# Substitutions in a minibinder against a polymerase beta nucleotidyltransferase domain-containing protein

The target was a polymerase beta nucleotidyltransferase domain-containing protein.

Target sequence: MEEIFLTKERIKILKAIIFKESAVSVNAIANHLEISKGLVSKYLNILTKRGIAKIVNGKFTITNSAFVKGIKILLNLDSIKTSIFKKYAFVKSAGLYGSCARGGNNEESDVDLWVRVSGVTEDKMASLSSMLSKKIKSVKVLFLTDEKIEKLKKEDALFYYSLAFGSIIIYGDKQDVQL

Starting minibinder sequence: SDTFEEYYPLAVQILVLKEEAEKRGNYEKAFEFNQLLNQLIQEIRQADDDDIEAILEEYRKKVQEIIEKFQ

Structure prediction before any mutation:
């Protein structure tokens, strides 16, 4: 565990490759990040021993292991700044769901957010959605009222449970985060 | 803050334990690890830097408590 996160250079390499589905080479990574080929090669071999990467035809690909999913989830959460929600009194809570919440995302994936709201008009929600789209590339926002949550429980229980028990909460007080 | 947080190793451990529990069909155990992960992330994101180590130690104990609960 510690050897994966040991240095700033290793973390830079990890961030550069973890979302890629195509193979990467030591030379390409070393040149892009301006890090020595020896350091990059050593690190990619550590990732291979740990099952995070595998070697295919002299290049490295990222596996779909539980550890890789975990790293992706944490990086996804770190990329989302939640201070914007404090500016909108009608926002009660927000959560990450879909592939980003499960660590299955790649460079082309949407960012699926739900936002729990109360006492709000459609034009206020549209304003928030527009602002989120400016701050988060490829974001898709699902607004949830209490009425919509109750409707989901009755009419689409599998989707409701995926949100209620499969989400990662990013904003909200304890009383507001349980769907 | 810097691009990696001190809490990443513990958070990844919790995610691995959650996935292992799901694969074995122990969904109650997986659910408890998911709740613990959400709590850890919320506490870390609101904490001062000086408090991070204490939070991590508390959550290491909570991880062990869940493991023992489902033995």
């Amino acid at each position: 565990m510690e050897e994966i996160f040991l240095t700033k250079e290793r973390i830079k390499i990890l961030k550069a490759i973890i979302f890629k589905e195509s193979a990467v080479s030591v030379n390409a990574i070393a040149n892009h990040l301006e890090i020595s080929k020896g350091l990059v090669s050593k690190y990619l071999n550590i990732l291979t021993k740990r099952g995070i990467a595998k070697i295919v035809n002299g290049k490295f690909t990222i596996t779909n292991s539980a550890f890789v999913k975990g790293i992706k989830i944490l990086l996804n959460l770190d990329s989302i700044k939640t201070s914007i929600f404090k500016k909108y009194a009608f926002v009660k809570s927000a959560g990450l769901y879909g592939s980003c919440a499960r660590g299955g995302n790649n460079e082309e994936s949407d960012v699926d957010l739900w936002v729990r709201v109360s006492g709000v008009t459609e034009d206020k929600m549209a304003s928030l959605s527009s602002m989120l789209s400016k701050k988060i590339k490829s974001v898709k926002v699902l607004f949830l009222t209490d009425e919509k949550i109750e409707k989901l429980k009755k009419e689409d229980a599998l989707f409701y449970y995926s949100l209620a028990f499969g989400s990662i909460i990013i904003y909200g007080d304890k009383q507001d985060v349980q769907l | 803050s810097d691009t990696f947080e001190e809490y990443y190793p513990l958070a990844v451990q919790i995610l691995v334990l959650k996935e292992e529990a799901e694969k074995r069909g122990n969904y109650e155990k997986a659910f408890e690890f998911n709740q613990l992960l959400n709590q850890l992330i919320q506490e870390i994101r609101q904490a001062d830097d000086d408090d991070i180590e204490a939070i991590l130690e508390e959550y290491r104990k909570k991880v062990q408590e869940i493991i023992e609960k489902f033995q």

All structures and binding effects described here were computed rather than measured, and would need to be confirmed by experiment.

## p.Glu43Lys

The substitution p.Glu43Lys, in the binder's second helix, left predicted binding about the same. Neither side chain had a steady contact with the target, which probably explains why the charge reversal was tolerated. Binder Phe4 gained packing against target Asp78 without evident benefit, and the starting design remained the baseline.

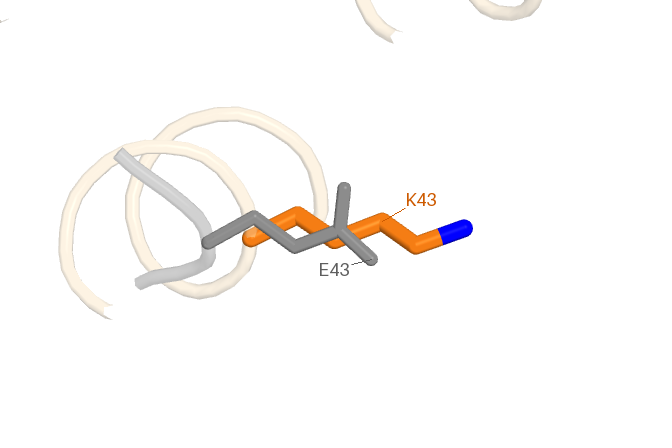
The p.Glu43Lys site, with the old side chain in gray and the new one in orange; target residues, blue in other close-ups, are too distant to appear. Only one of the repeated predictions is pictured each time, with dashes for its possible hydrogen bonds; the text counts only contacts that most of the models share.

## p.Tyr8Trp

Predicted binding was also essentially unchanged by p.Tyr8Trp, in the first helix. Binder Tyr8 lay against target Phe5 and Leu74, and tryptophan kept both contacts while reaching Phe67. This hydrophobic patch seemed to accept a larger aromatic ring without rewarding it, and tyrosine was retained.

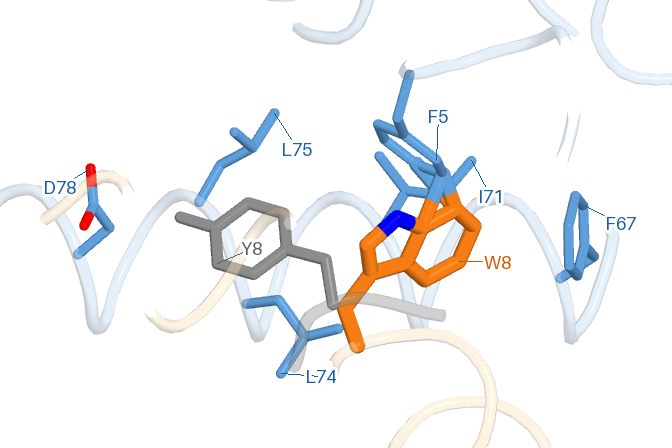
The p.Tyr8Trp site with target Phe5, Phe67, Ile71 and Leu74.

## p.Leu15Lys

With p.Leu15Lys, in the first helix, predicted binding was weaker. Leucine had packed against target Gly70 and Ile73, whereas the variant could not be placed confidently on the target. The likely cost was bringing a charged group onto a nonpolar surface. The baseline stood.

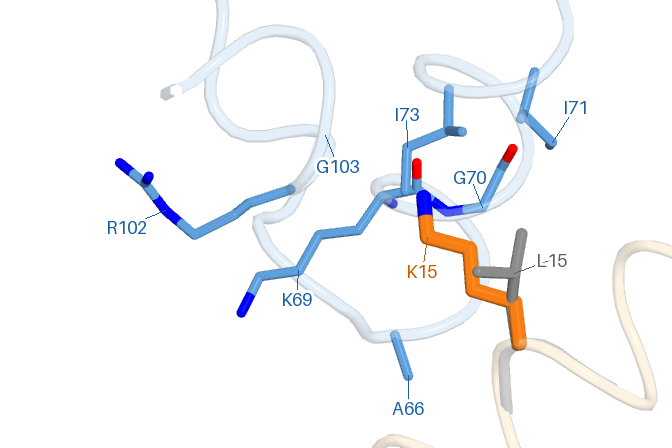
The p.Leu15Lys variant overlaid on the baseline pose, near target Lys69, Gly70 and Ile73.

## p.Tyr8Ile

The p.Tyr8Ile variant had weaker predicted binding and was set aside. No reliable pose emerged, so its contacts were unknown. Isoleucine is shorter than tyrosine and branches near the backbone, and it may have covered target Phe5 and Leu74 less well than a flat ring.

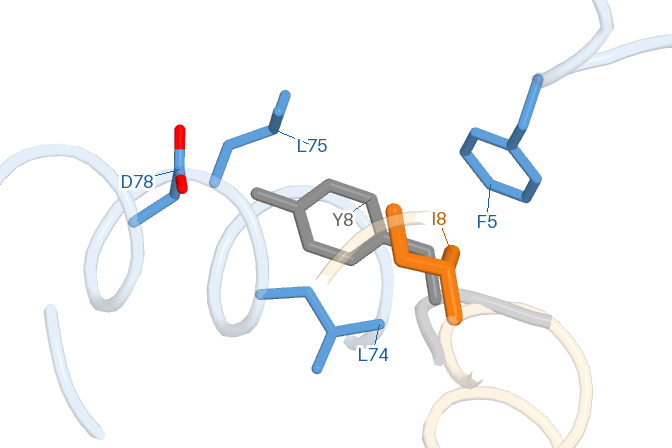
The p.Tyr8Ile site with target Phe5, Leu74, Leu75 and Asp78.

## p.Phe4Tyr, p.Tyr7Leu and p.Phe31Leu

Combining p.Phe4Tyr and p.Tyr7Leu in the first helix with p.Phe31Leu in the second made predicted binding weaker. In the baseline, binder Phe4 had no steady contact, Tyr7 grazed target Leu74, and binder Phe31 rested on target Phe165. The variant's pose was uncertain, and the loss could not be assigned to any one substitution. The combination was dropped.

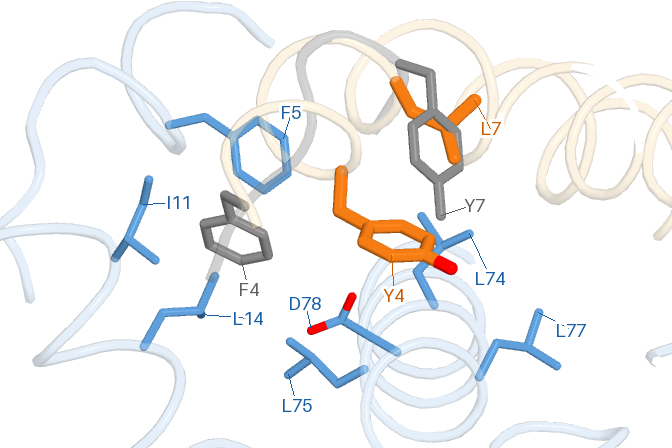
The p.Phe4Tyr and p.Tyr7Leu substitutions overlaid on the baseline pose, near target Phe5, Leu74, Leu77 and Asp78.

## p.Phe4Tyr

On its own, p.Phe4Tyr gave stronger predicted binding and became the baseline. The substitution added a hydroxyl group, but neither ring contacted the target steadily, so the contacts did not explain the gain. The result suggested that the preceding loss involved one or both leucine substitutions.

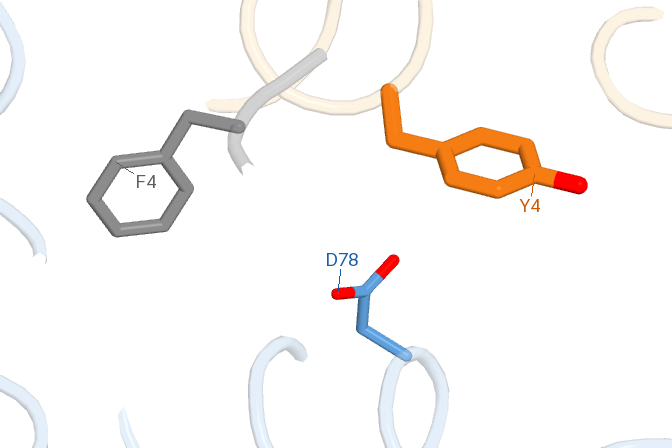
The p.Phe4Tyr site near target Asp78, with the previous binder overlaid on the new pose.

## p.Tyr8Ile in the Tyr4 background

Repeated on the new baseline, p.Tyr8Ile again led to weaker predicted binding and was not kept. Binder Tyr8 had packed against target Phe5 and Leu74 and formed a hydrogen bond with Asp78. The variant had no dependable pose, but an isoleucine side chain could supply neither the ring nor that bond.

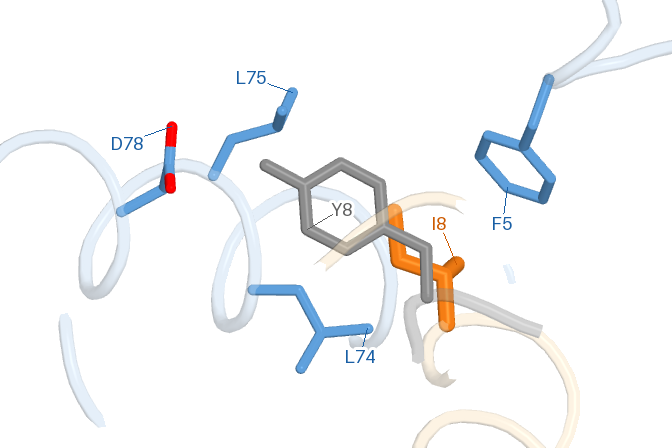
The p.Tyr8Ile substitution beside target Phe5, Leu74, Leu75 and Asp78.

## p.Asp2Arg, p.Val12Ala and p.Gln13Arg

Three first-helix substitutions, p.Asp2Arg, p.Val12Ala and p.Gln13Arg, together made predicted binding much weaker. Binder Val12 had nestled among target Met1, Phe5, Ile71 and Leu74. Binder Asp2 only brushed target Lys8, and binder Gln13 had no consistent partner. Lost hydrophobic packing at position 12 was a plausible cause, although the variant could not be positioned reliably. The baseline was unchanged.

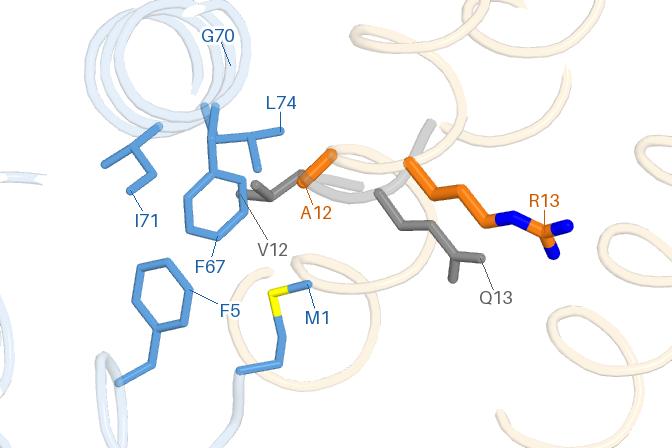
The p.Val12Ala and p.Gln13Arg sites with target Met1, Phe5, Ile71 and Leu74.

## p.Val12Ala

When p.Val12Ala was made alone, predicted binding was weaker, and valine was retained. The pose was again uncertain, but removing valine's methyl groups probably left the hydrophobic contact underfilled. The loss was smaller than in the triple variant, suggesting that one or both arginines had added to it there.

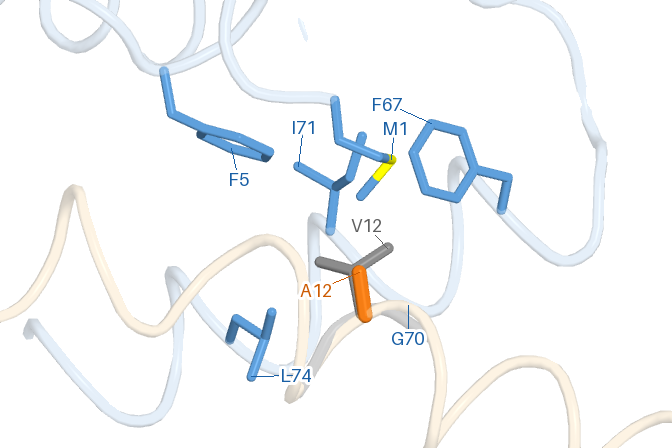
The p.Val12Ala site among target Met1, Phe5, Phe67, Ile71 and Leu74.

## p.Asp2Arg, p.Pro9Gln and p.Asn34His

A variant carrying p.Asp2Arg and p.Pro9Gln in the first helix and p.Asn34His in the second showed stronger predicted binding. Binder Arg2 formed a salt bridge with target Glu3. Binder His34 kept asparagine's hydrogen bond to the target Ser167 backbone, added one to the Phe165 backbone, and packed against Phe165 and Gly166. Binder Gln9, by contrast, gave up proline's packing on target Met1, Glu2 and Phe5.

Elsewhere, binder Glu5 gained packing and a backbone hydrogen bond with target Phe5, and binder Asn38 bonded to the target Ser167 backbone. Binder Val12 lost contact with target Met1 and Phe5. Histidine's ability to both pack and hydrogen-bond may have helped, but no substitution was isolated. All three entered the baseline.

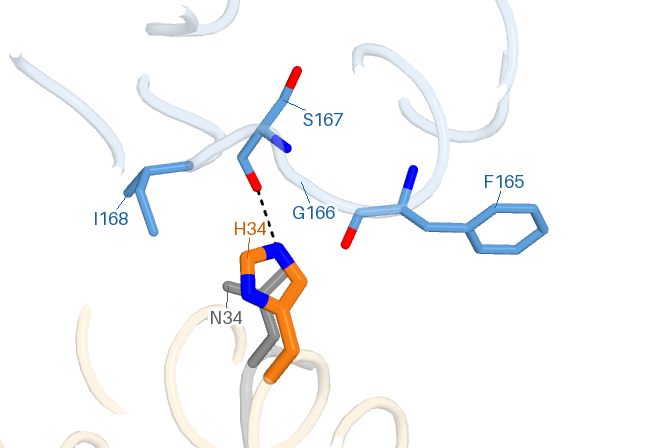
The p.Asn34His site with target Phe165, Gly166, Ser167 and Ile168.

## p.Ala11Leu

After p.Ala11Leu, in the first helix, predicted binding was much stronger. Alanine had reached only target Leu74, while leucine also covered Gly70. Glycine has no side chain, so it probably left room on the target helix that a larger nonpolar residue could fill.

Neighbouring contacts also changed. Binder Tyr4 gained packing on target Phe5 and Leu74, and binder Tyr8 reached target Ile4 while losing its bond to Asp78. Binder Val12 left target Gly70, and binder Arg45 lost a hydrogen bond to the target Ile80 backbone. This variant became the baseline.

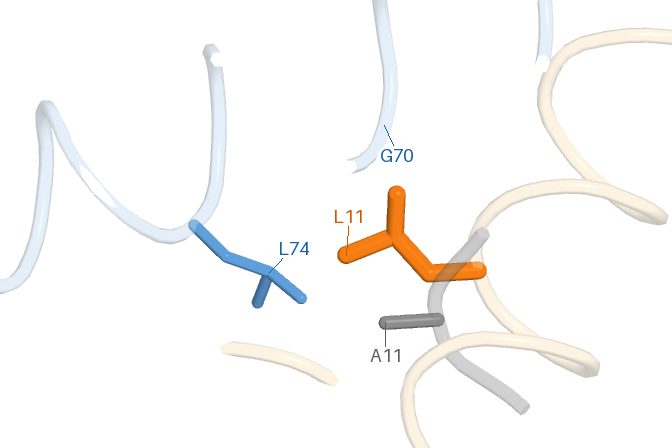
The p.Ala11Leu site with target Gly70 and Leu74.

## p.Val12Ala in the Leu11 background

In this background, p.Val12Ala produced much weaker predicted binding and was rejected. Alanine still touched target Ala66 and Phe67, as valine had. However, binder Tyr4 lost target Leu74, and binder Tyr8 lost its hydrogen bond to the target Phe67 backbone. Valine's bulk may therefore have helped seat the surrounding helix.

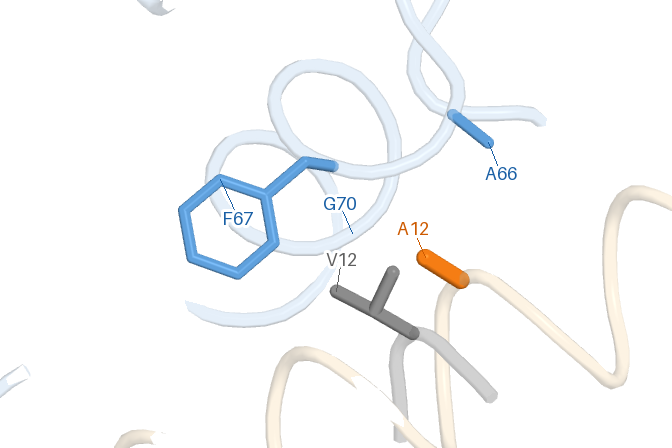
The p.Val12Ala site with target Ala66, Phe67 and Gly70.

## p.Phe31Leu

The single substitution p.Phe31Leu made no appreciable difference to predicted binding. Leucine packed against target Phe165 as phenylalanine had, suggesting that this second-helix contact did not require an aromatic ring. The baseline kept Phe31.

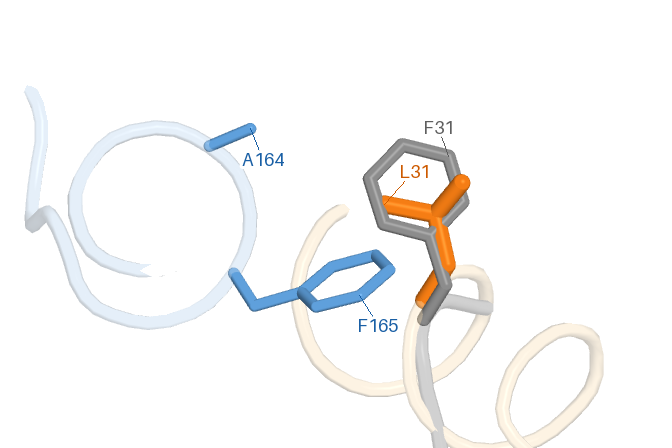
The p.Phe31Leu site beside target Ala164 and Phe165.

## p.Tyr8Val

For p.Tyr8Val, predicted binding was weaker. In the baseline, binder Tyr8 lay against target Ile4, Phe5, Phe67, Gly70, Ile71 and Leu74 and bonded to the Phe67 backbone. Valine kept only the packing on Phe5 and Phe67, apparently being too short to span the patch. Binder Tyr4 also lost target Leu74, while binder Asn38 gained packing on target Ile169. The substitution was not carried forward.

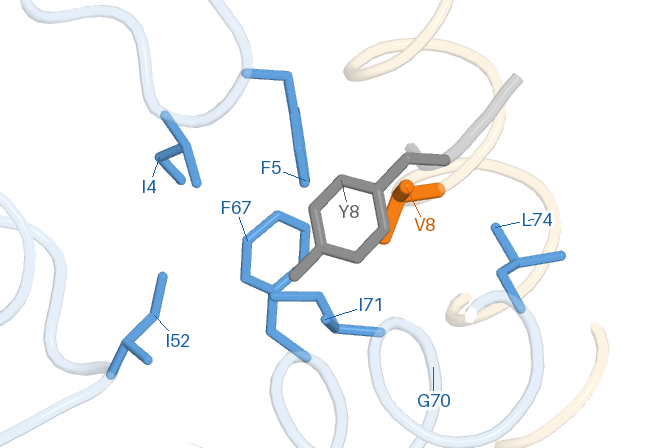
The p.Tyr8Val site among target Ile4, Phe5, Phe67, Gly70, Ile71 and Leu74.

## p.Tyr8Ile in the Leu11 background

Here p.Tyr8Ile made predicted binding much weaker, and the baseline stood. Isoleucine contacted target Phe5, Phe67 and Leu74 but lost Ile4, Gly70, Ile71 and the backbone hydrogen bond. Binder Tyr4 again separated from target Leu74. Hydrophobicity alone thus seemed insufficient at position 8, although the contacts did not explain why isoleucine cost more than valine.

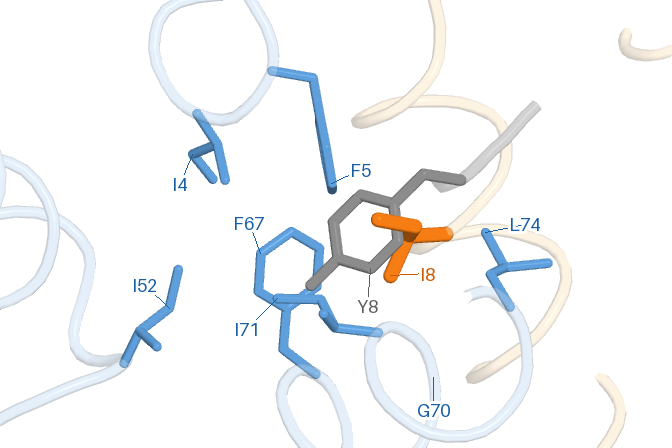
The p.Tyr8Ile site among target Ile4, Phe5, Phe67, Gly70, Ile71 and Leu74.

## p.Tyr4Val, p.Glu5Arg and p.Leu15Tyr

The first-helix combination of p.Tyr4Val, p.Glu5Arg and p.Leu15Tyr had much weaker predicted binding. Binder Val4 lost tyrosine's packing on target Phe5 and Leu74. Binder Arg5 touched target Glu2, giving up glutamate's salt bridge with Arg50, its packing on Phe5 and its hydrogen bonds to the Ile4 and Phe5 backbone. Binder Tyr15 kept target Lys69 and Ile73, added Gly70 and bonded to the Arg102 backbone.

The binder also shifted: its Val12 and Val16 gained contacts while its Tyr7 and Tyr8 lost some. Charge reversal near target Arg50 may have contributed, but the individual effects could not be separated. None of the substitutions was kept.

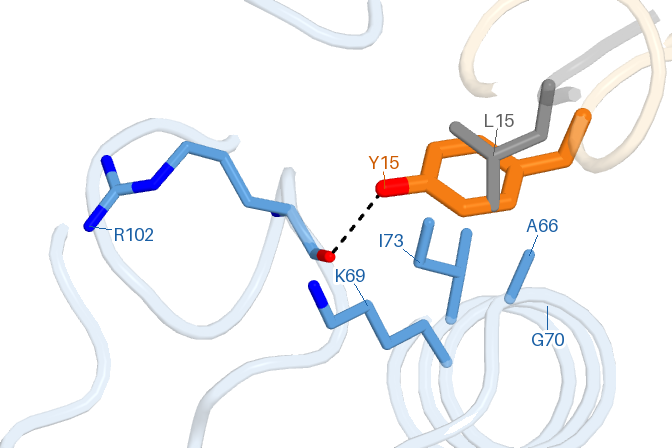
The p.Leu15Tyr site with target Lys69, Gly70, Ile73 and Arg102.

## p.Tyr8Ile, p.Gln9Pro and p.Phe31Leu

With p.Tyr8Ile, p.Gln9Pro and p.Phe31Leu together, predicted binding was much weaker. Binder Ile8 again retained only target Phe5, Phe67 and Leu74. Binder Gln9 had skimmed target Met1 and Arg50, whereas proline made no steady contact, and binder Leu31 stayed on target Phe165. Binder Tyr7 lost target Leu74 as binder Tyr4 gained target Asp78. Given the single variants, p.Tyr8Ile was probably enough to account for the loss. The baseline was retained.

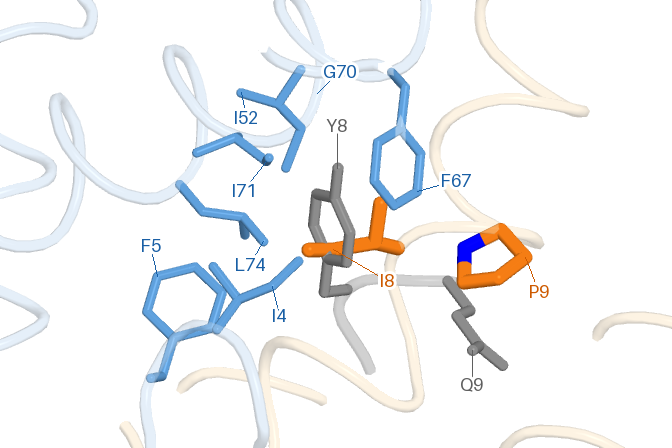
The p.Tyr8Ile and p.Gln9Pro sites with target Ile4, Phe5, Phe67 and Leu74.

## Combined design: p.Asp2Arg, p.Phe4Tyr, p.Pro9Gln, p.Ala11Leu and p.Asn34His

The best design carried these five substitutions. Its interface was modelled with confidence, and its predicted binding was much stronger than that of the starting design.

Final sequence: SRTYEEYYQLLVQILVLKEEAEKRGNYEKAFEFHQLLNQLIQEIRQADDDDIEAILEEYRKKVQEIIEKFQ

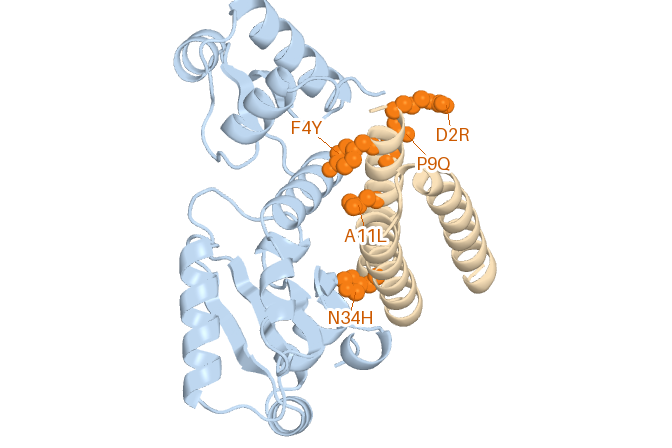
The final complex, with the target in pale blue, the binder in pale orange and the substituted side chains as orange spheres.

The predictions favored a first helix that covered the hydrophobic surface around target Phe5, Phe67, Gly70, Ile73 and Leu74. On the binder, this meant an aromatic ring at position 8, leucine rather than alanine at 11, valine at 12, leucine at 15 and tyrosine at 4. Alongside these, binder Glu5 and Glu19 paired with target Arg50 and Lys69, respectively.

On the second helix, either phenylalanine or leucine at position 31 suited target Phe165, and binder Ile41 packed against target Leu77 and Ile168. Binder His34, Asn38 and Arg45 supplied hydrogen bonds to the target backbone, although none was tested alone. The predictions argued against valine or isoleucine at binder position 8, alanine at 12 and lysine at 15, and more tentatively against reversing the charge at 5.